Swapping side chains in an antibody Fv against a Spo0E family protein

The surface covered by this antibody was helical, with leucines and isoleucines set among glutamines and charged side chains. It belonged to an aspartyl-phosphate phosphatase Spo0E family protein from an Anaerolineae bacterium. All structures and binding effects here were computational predictions, with no experimental measurements behind them.

Target sequence: MSETQGTISLKIARLEQQLKILSLQKQLSNNYPDHQAQLISKELTAQLQLQQMIEFRDKVYAPVNRQ

Starting Fv: VH: QVQLVQSGAEVKKPGASVKVSCKASGYNLTDYIIHWVRQAPGQGLEWMGNIFPRLGSTNYAEKFKNRVTMTRDTSISTAYMELSRLRSDDTAVYYCARGRFPRALLYWGQGTLVTVSS VL: DIVMTQSPLSLPVTPGEPASISCRSSQNLLSSDGNTLFEWYLQKPGQSPQLLIYKVSNRASGVPDRFSGSGSGTDFTLKISRVEAEDVGVYYCFQYSFQPATFGQGTKVEIK

Co-folded model of the target and the binder:
């Protein structure tokens, strides 16, 4: 796949925006525990996806030790 | 290299609070979830919760949610776990750990012994 | 909360022989995104825990190939094909497919 640093940065920004929205939705769902559990699950998925994108960016575009 | 270095042992009385620190080096603290896990003497591992340092968002195990607060200070690359209203059965070693997807708890701190006694 | 139940809780072994530890979850660990985030940890005496197996069957870096993981759904197994003295300690299963994450009770492996 021909991904650029700009494309990766855009995907990271989109995931960050998604996480901000999920955090607000989670805060507003305290009285709806089944809905909050779904939001917690979505939040975890997005956090792990963001982590993967950051690792990909750092592997491809950064000279730092990635341990 | 990734390293998590925790604050030193604490002795507390029942009813007090403790705040354990976890200083991260070798990576950007904001990029990875930090988990807190404890282990009472002679007992198993117990997941307490986690924090995503970028946003400060947390998820806590039900057992602890009314007494635990997890925070971070990204300017000094440090995560914190504070447990309030301590009881003697909170005596444990407290660990911080960082994952690297798909691995949840890849890097572990050295542990912090918290002793709660009269 | 998802309960993780290990069996046996104590496992005396003779070096050179195989060992097997099972872990059963109270619900299916396949998440909606298709991941089964199930792991095995070893805590050797006096040490912090260390990751052995992630995503059911993948060995972490530096883990000898005598360790293998298998399973799906609610039933998972760690096998050690030929136990060595350095393998003593407490083994924990762990799930991270769902929040809150949960550990099993631990299985103490010791030389008999």

Numbering ran sequentially along each chain, without an antibody scheme, and binder residues are marked heavy or light. Each trial was built on and compared with the parent sequence, meaning the best design up to that point.

In the first trial, the binder with heavy Phe52Tyr/Ser57Lys was predicted to be a much weaker hit than the parent sequence. Heavy Phe52 had rested against target Leu19, Gln47 and Leu50, while heavy Ser57 only grazed target Ser23, Glu43 and Gln47. The variant could not be placed reliably. A hydroxyl among leucines or a long lysine near target Lys26 might have been unwelcome, but the two effects could not be separated.

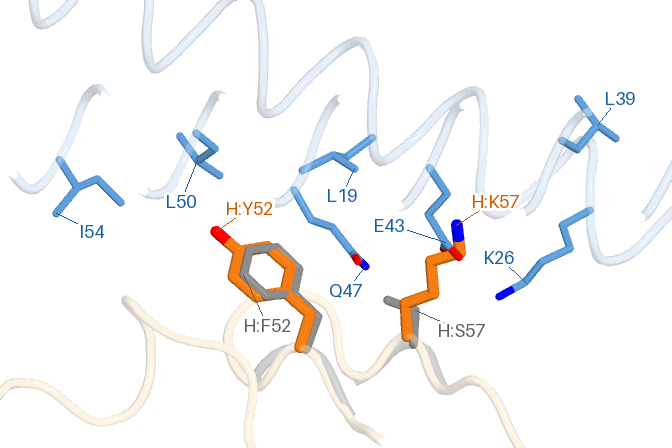
Heavy Phe52Tyr/Ser57Lys laid onto the parent's pose near target Leu19, Lys26, Gln47 and Leu50, with old side chains gray, new ones orange and target residues blue. Dashes in these pictures mark polar contacts in a single prediction; a bond that most other predictions lack is treated as absent in the text.

The modelling placed heavy Pro102Ala/light Gln99Ile above the parent sequence, and both swaps were carried forward. Light Ile99 lay against target Ile40 as the glutamine had, plausibly offering a better hydrophobic match. Heavy position 102 made no lasting contact either way, though removing a proline can change how a loop bends, and heavy Phe101 lost its backbone hydrogen bond to target Gln51. Either swap could have supplied the gain.

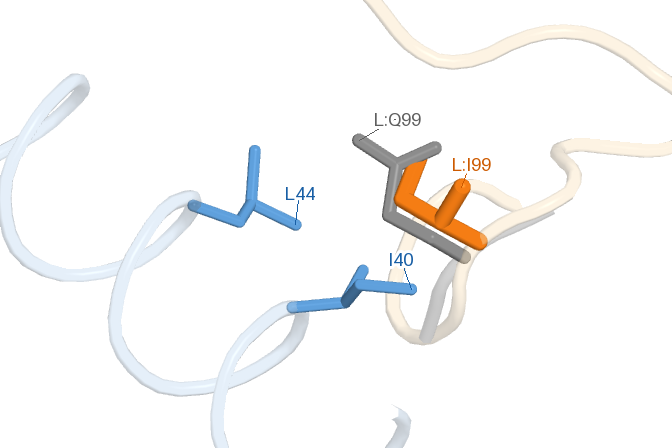
Light Gln99Ile with target Ile40 and Leu44.

Next came heavy Leu55Val/light Tyr96Gly, which severely impaired predicted binding. Heavy Leu55 had leaned on target Leu19 and Lys20, and light Tyr96 had been just brushing target Leu44 and Leu48. No trustworthy pose emerged. Both swaps removed bulk, so the likely problem was lost hydrophobic cover at one or both sites.

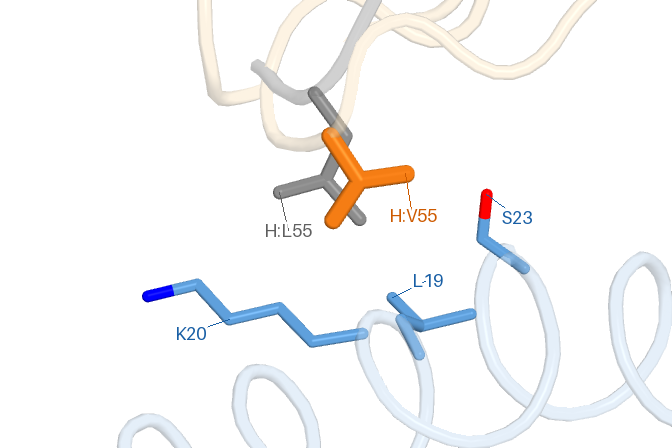
Heavy Leu55Val with target Leu19, Lys20 and Ser23.

The binder with heavy Arg103Ile/light Tyr96Trp was a stronger predicted hit and became the parent sequence. Where the tyrosine had made glancing contact, light Trp96 settled onto target Leu44 and Leu48, as a broad indole ring might be expected to. Heavy position 103 had no consistent contact before or after, although an indirect contribution remained possible. Heavy Phe101 regained its backbone bond to target Gln51 but left Leu48, and heavy Asn59 lost its hydrogen bond to target Glu43.

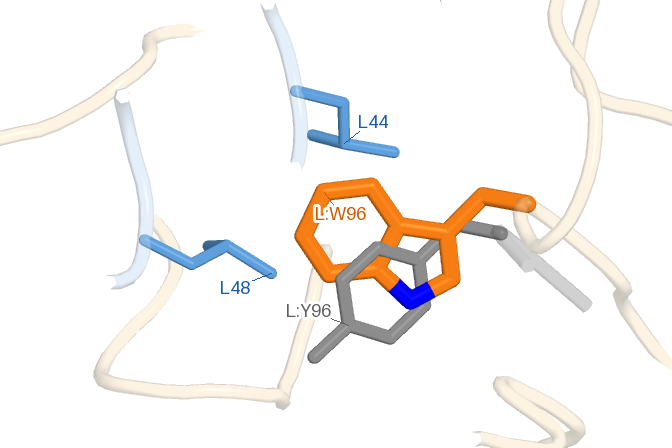
Light Tyr96Trp with target Leu44 and Leu48.

Evaluation of heavy Asp31Phe/Ile33Asn put its predicted binding below the parent sequence. Heavy Asp31 had touched target Ile54, close to the like charge of Asp58. The phenylalanine removed that charge, covered target Leu50 and Ile54, and made a backbone hydrogen bond to Gln51. Heavy Asn33 hydrogen-bonded to target Gln47, where the isoleucine had simply packed. However, light Trp96 came off target Leu48, and that loss or the cost of burying an amide may have outweighed the additions.

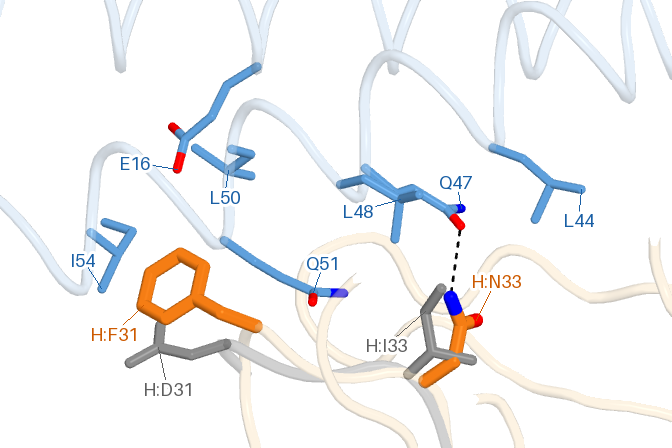
Heavy Asp31Phe/Ile33Asn with target Gln47, Leu50, Gln51 and Ile54.

Heavy Ile33Leu/Phe101Leu improved predicted binding, and the pair joined the parent sequence. Heavy Leu101 kept the phenylalanine's backbone bond to target Gln51 and its contact with Gln52, and also nestled against Gln51 itself. Heavy Leu33 only skimmed target Leu44, Gln47 and Gln51, giving up firmer contact with Gln47, while heavy Asn59 recovered its bond to target Glu43. A leucine may have fitted the glutamines better than a flat ring, though neither swap was tested alone.

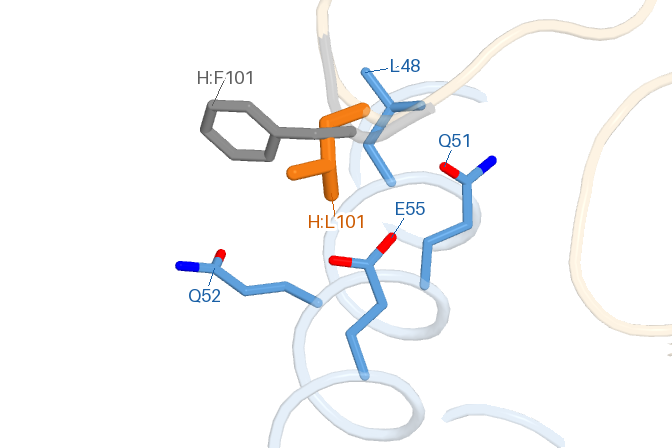
Heavy Phe101Leu with target Leu48, Gln51, Gln52 and Glu55.

With heavy Tyr32Leu/light Leu37Val, the binder was predicted to be a far weaker hit than the parent sequence. Heavy Tyr32 had lain across target Gln51 and Glu55 and hydrogen-bonded to the latter, which leucine's side chain cannot do. Light Leu37 had only a marginal contact with target Leu44. The tyrosine was therefore the likelier loss, but the variant's pose was too uncertain to confirm it.

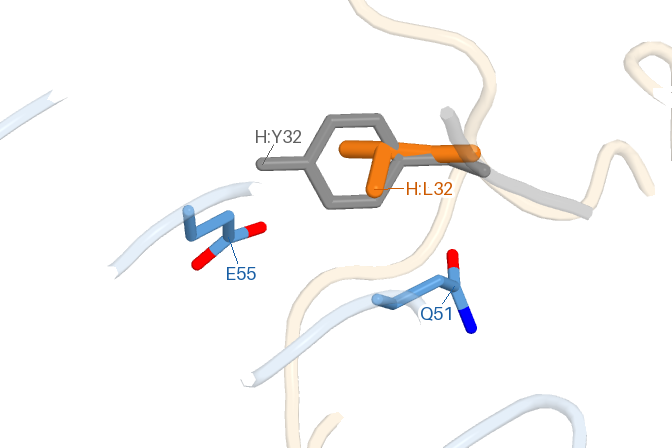
Heavy Tyr32Leu with target Gln51 and Glu55.

The calculation placed heavy Asn28Gln/Leu55Ile about level with the parent sequence, which was retained. Heavy Ile55 covered target Leu19 and Lys20 just as leucine had, suggesting that either shape could serve, and heavy position 28 stayed out of regular contact. Heavy Leu33 gained packing on target Gln47, while light Trp96 lost it on Leu48.

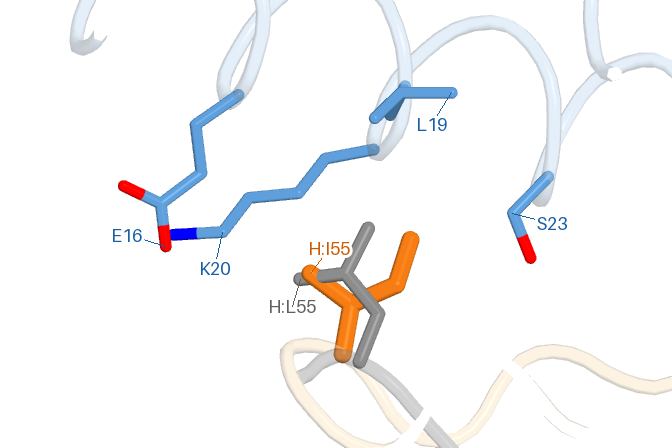
Heavy Leu55Ile with target Leu19 and Lys20.

Heavy Asn59Ser/light Ile99Val reduced predicted binding. Heavy Asn59 had hydrogen-bonded to both target Lys26 and Glu43, a job suited to an amide that can accept and donate. The shorter serine held only Lys26. Light Val99 still met target Ile40, with one carbon fewer, so either shortening might have mattered.

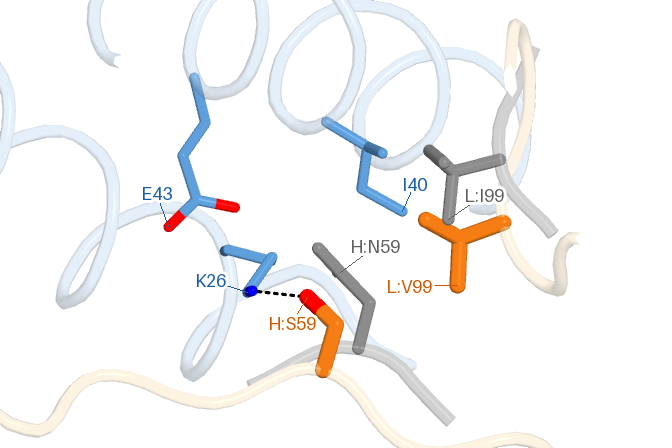
Heavy Asn59Ser/light Ile99Val with target Lys26, Ile40 and Glu43.

The binder with heavy Asn28Thr/Leu101Tyr came out as a weaker predicted hit than the parent sequence. Heavy Tyr101 kept target Gln52 and reached Leu48, but it gave up the leucine's packing on Gln51, and its backbone bond moved from Gln51 to Glu55. The larger ring seemed to have shifted the loop's footing. Heavy Thr28, like the asparagine, had no stable contact, and heavy Leu33 picked up target Gln47.

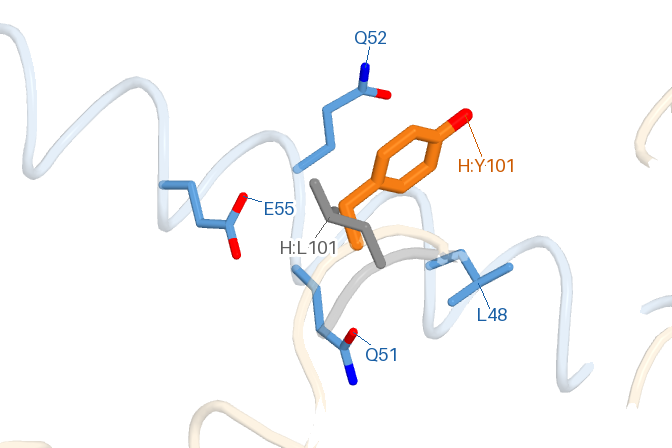
Heavy Leu101Tyr with target Leu48, Gln51, Gln52 and Glu55.

Modelling put heavy Leu101Tyr/light Asp33Ser below the parent sequence too. The tyrosine again traded target Gln51 for Leu48 and Glu55. Light Asp33 had packed against and hydrogen-bonded to target Thr45, which the serine hardly reached, and added contact between heavy Arg100 and target Glu55 did not compensate. Two setbacks with different partners cast suspicion on the tyrosine without isolating it.

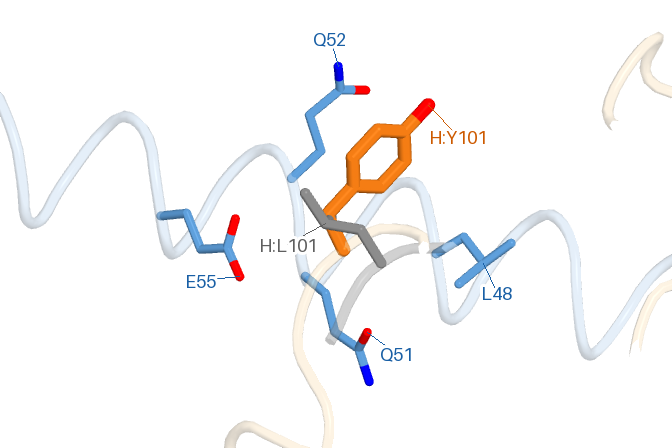
Heavy Leu101Tyr with target Leu48, Gln51, Gln52 and Glu55.

Heavy Asn59Lys/Leu101Asn sharply impaired predicted binding. Heavy Lys59 formed a salt bridge with target Glu43, hydrogen-bonded to Gln47 and touched Ile40, but lost the bond to Lys26, now a like charge. Heavy Asn101 bonded to target Gln51 through backbone and side chain, yet lacked the leucine's packing on Gln51 and Gln52. The new polar contacts may not have repaid the cost of shedding water.

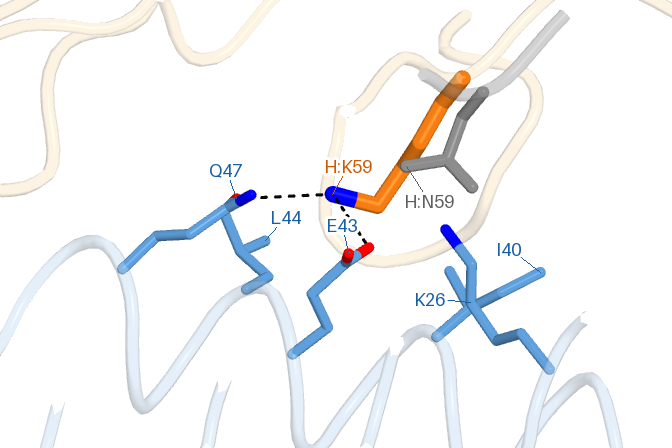
Heavy Asn59Lys with target Lys26, Ile40, Glu43 and Gln47.

The binder with heavy Thr58Gly/Arg100Ile was predicted to be a weaker hit than the parent sequence. Heavy Gly58 preserved the bond to target Lys26, which came from the backbone. Heavy Ile100 touched target Glu55 but could not replace the arginine's salt bridge. That lost charge pairing was the more evident explanation, although glycine could also have loosened its loop.

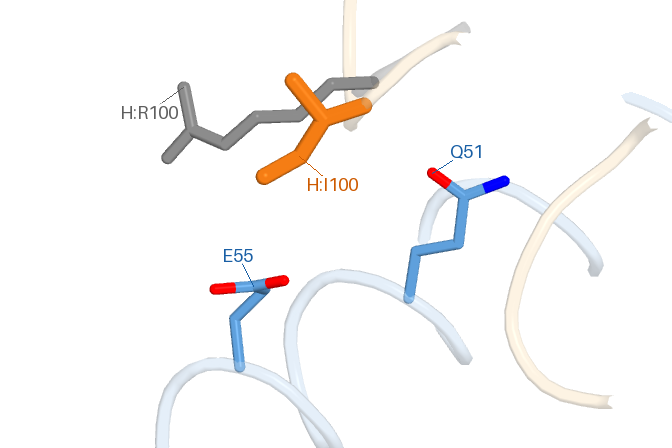
Heavy Arg100Ile with target Gln51 and Glu55.

The prediction for heavy Phe52Leu/Leu101Asn fell below the parent sequence. Heavy Leu52 met target Glu43 and Gln47, leaving the two leucines that the ring had covered. Heavy Asn101 lost the backbone bond to target Gln51 and only grazed its surroundings, and heavy Asn59 let go of target Glu43. Heavy Asp31 and Leu33 gained contacts with target Gln47, as did heavy Ser57 with Lys26, but these apparently could not make up for the losses.

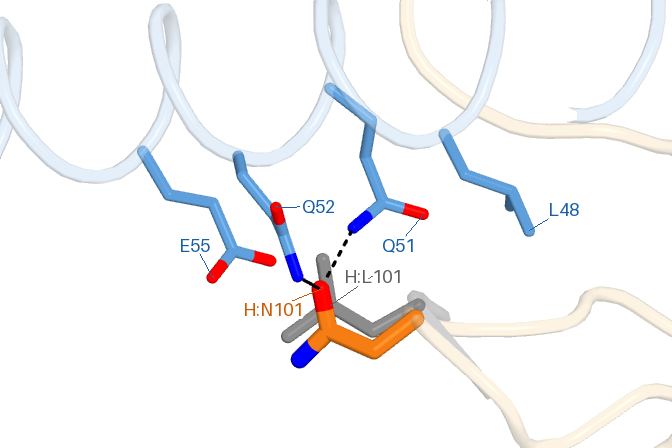
Heavy Leu101Asn with target Leu48, Gln51, Gln52 and Glu55.

Heavy Tyr32Lys/Leu33Val greatly weakened predicted binding. Heavy Lys32 kept contact with target Gln51 and replaced the tyrosine's hydrogen bond to Glu55 with a salt bridge, while heavy Val33 lost even the leucine's faint contacts. Heavy Ser57 gained bonds to target Lys26 and Glu43, and heavy Leu101 reached Glu55. But heavy Phe52 came off target Leu19 and Leu50, and heavy Asn59 off Glu43, suggesting that these swaps had unseated the neighbouring loop.

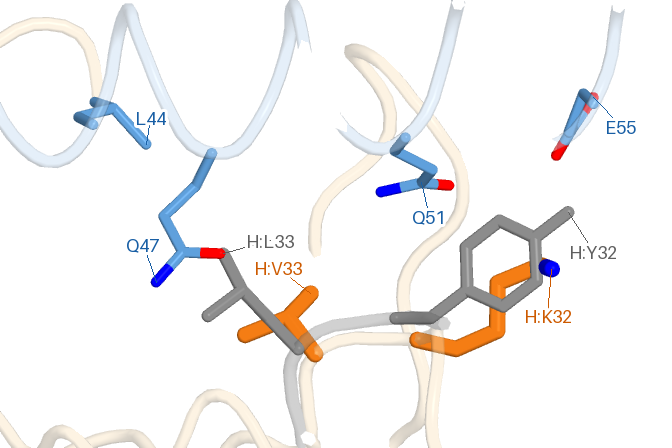
Heavy Tyr32Lys/Leu33Val with target Leu44, Gln47, Gln51 and Glu55.

The best design overall carried heavy Ile33Leu/Phe101Leu/Pro102Ala/Arg103Ile and light Tyr96Trp/Gln99Ile. Its predicted binding was far better than the starting design's, and its interface was modelled with confidence.

Final Fv: VH: QVQLVQSGAEVKKPGASVKVSCKASGYNLTDYLIHWVRQAPGQGLEWMGNIFPRLGSTNYAEKFKNRVTMTRDTSISTAYMELSRLRSDDTAVYYCARGRLAIALLYWGQGTLVTVSS VL: DIVMTQSPLSLPVTPGEPASISCRSSQNLLSSDGNTLFEWYLQKPGQSPQLLIYKVSNRASGVPDRFSGSGSGTDFTLKISRVEAEDVGVYYCFQWSFIPATFGQGTKVEIK

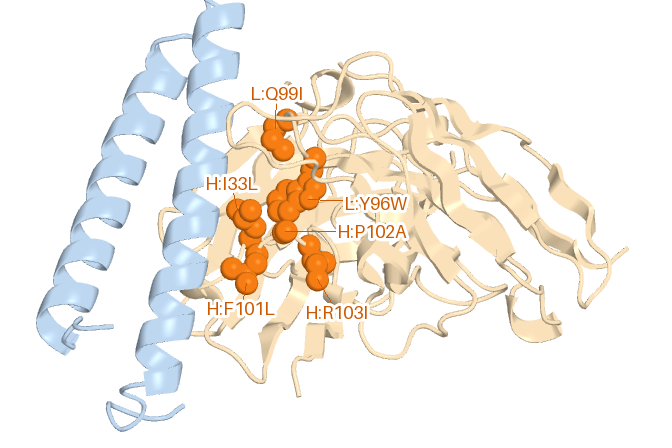
The whole final complex, with the target pale blue, the binder pale orange and side chains that differ from the start as orange spheres.

Bearing in mind that swaps came in pairs, the predictions favored generous hydrophobic cover: heavy Phe52 on target Leu19 and Leu50, leucine or isoleucine at heavy 55 on Leu19 and Lys20, light Trp96 on Leu44 and Leu48, and light Ile99 on Ile40. Against target Gln51 and Gln52, they favored leucine at heavy 101 over an aromatic ring or an amide.

The favored polar partners were heavy Tyr32 and Arg100 for target Glu55, heavy Asn59 for Lys26 and Glu43, and light Asp33 for Thr45. Heavy Arg54 paired with target Glu16 but was never varied. The changes to avoid, by these predictions, were trimming the hydrophobic side chains, replacing heavy Tyr32, and buying a new hydrogen bond or salt bridge at the expense of existing packing.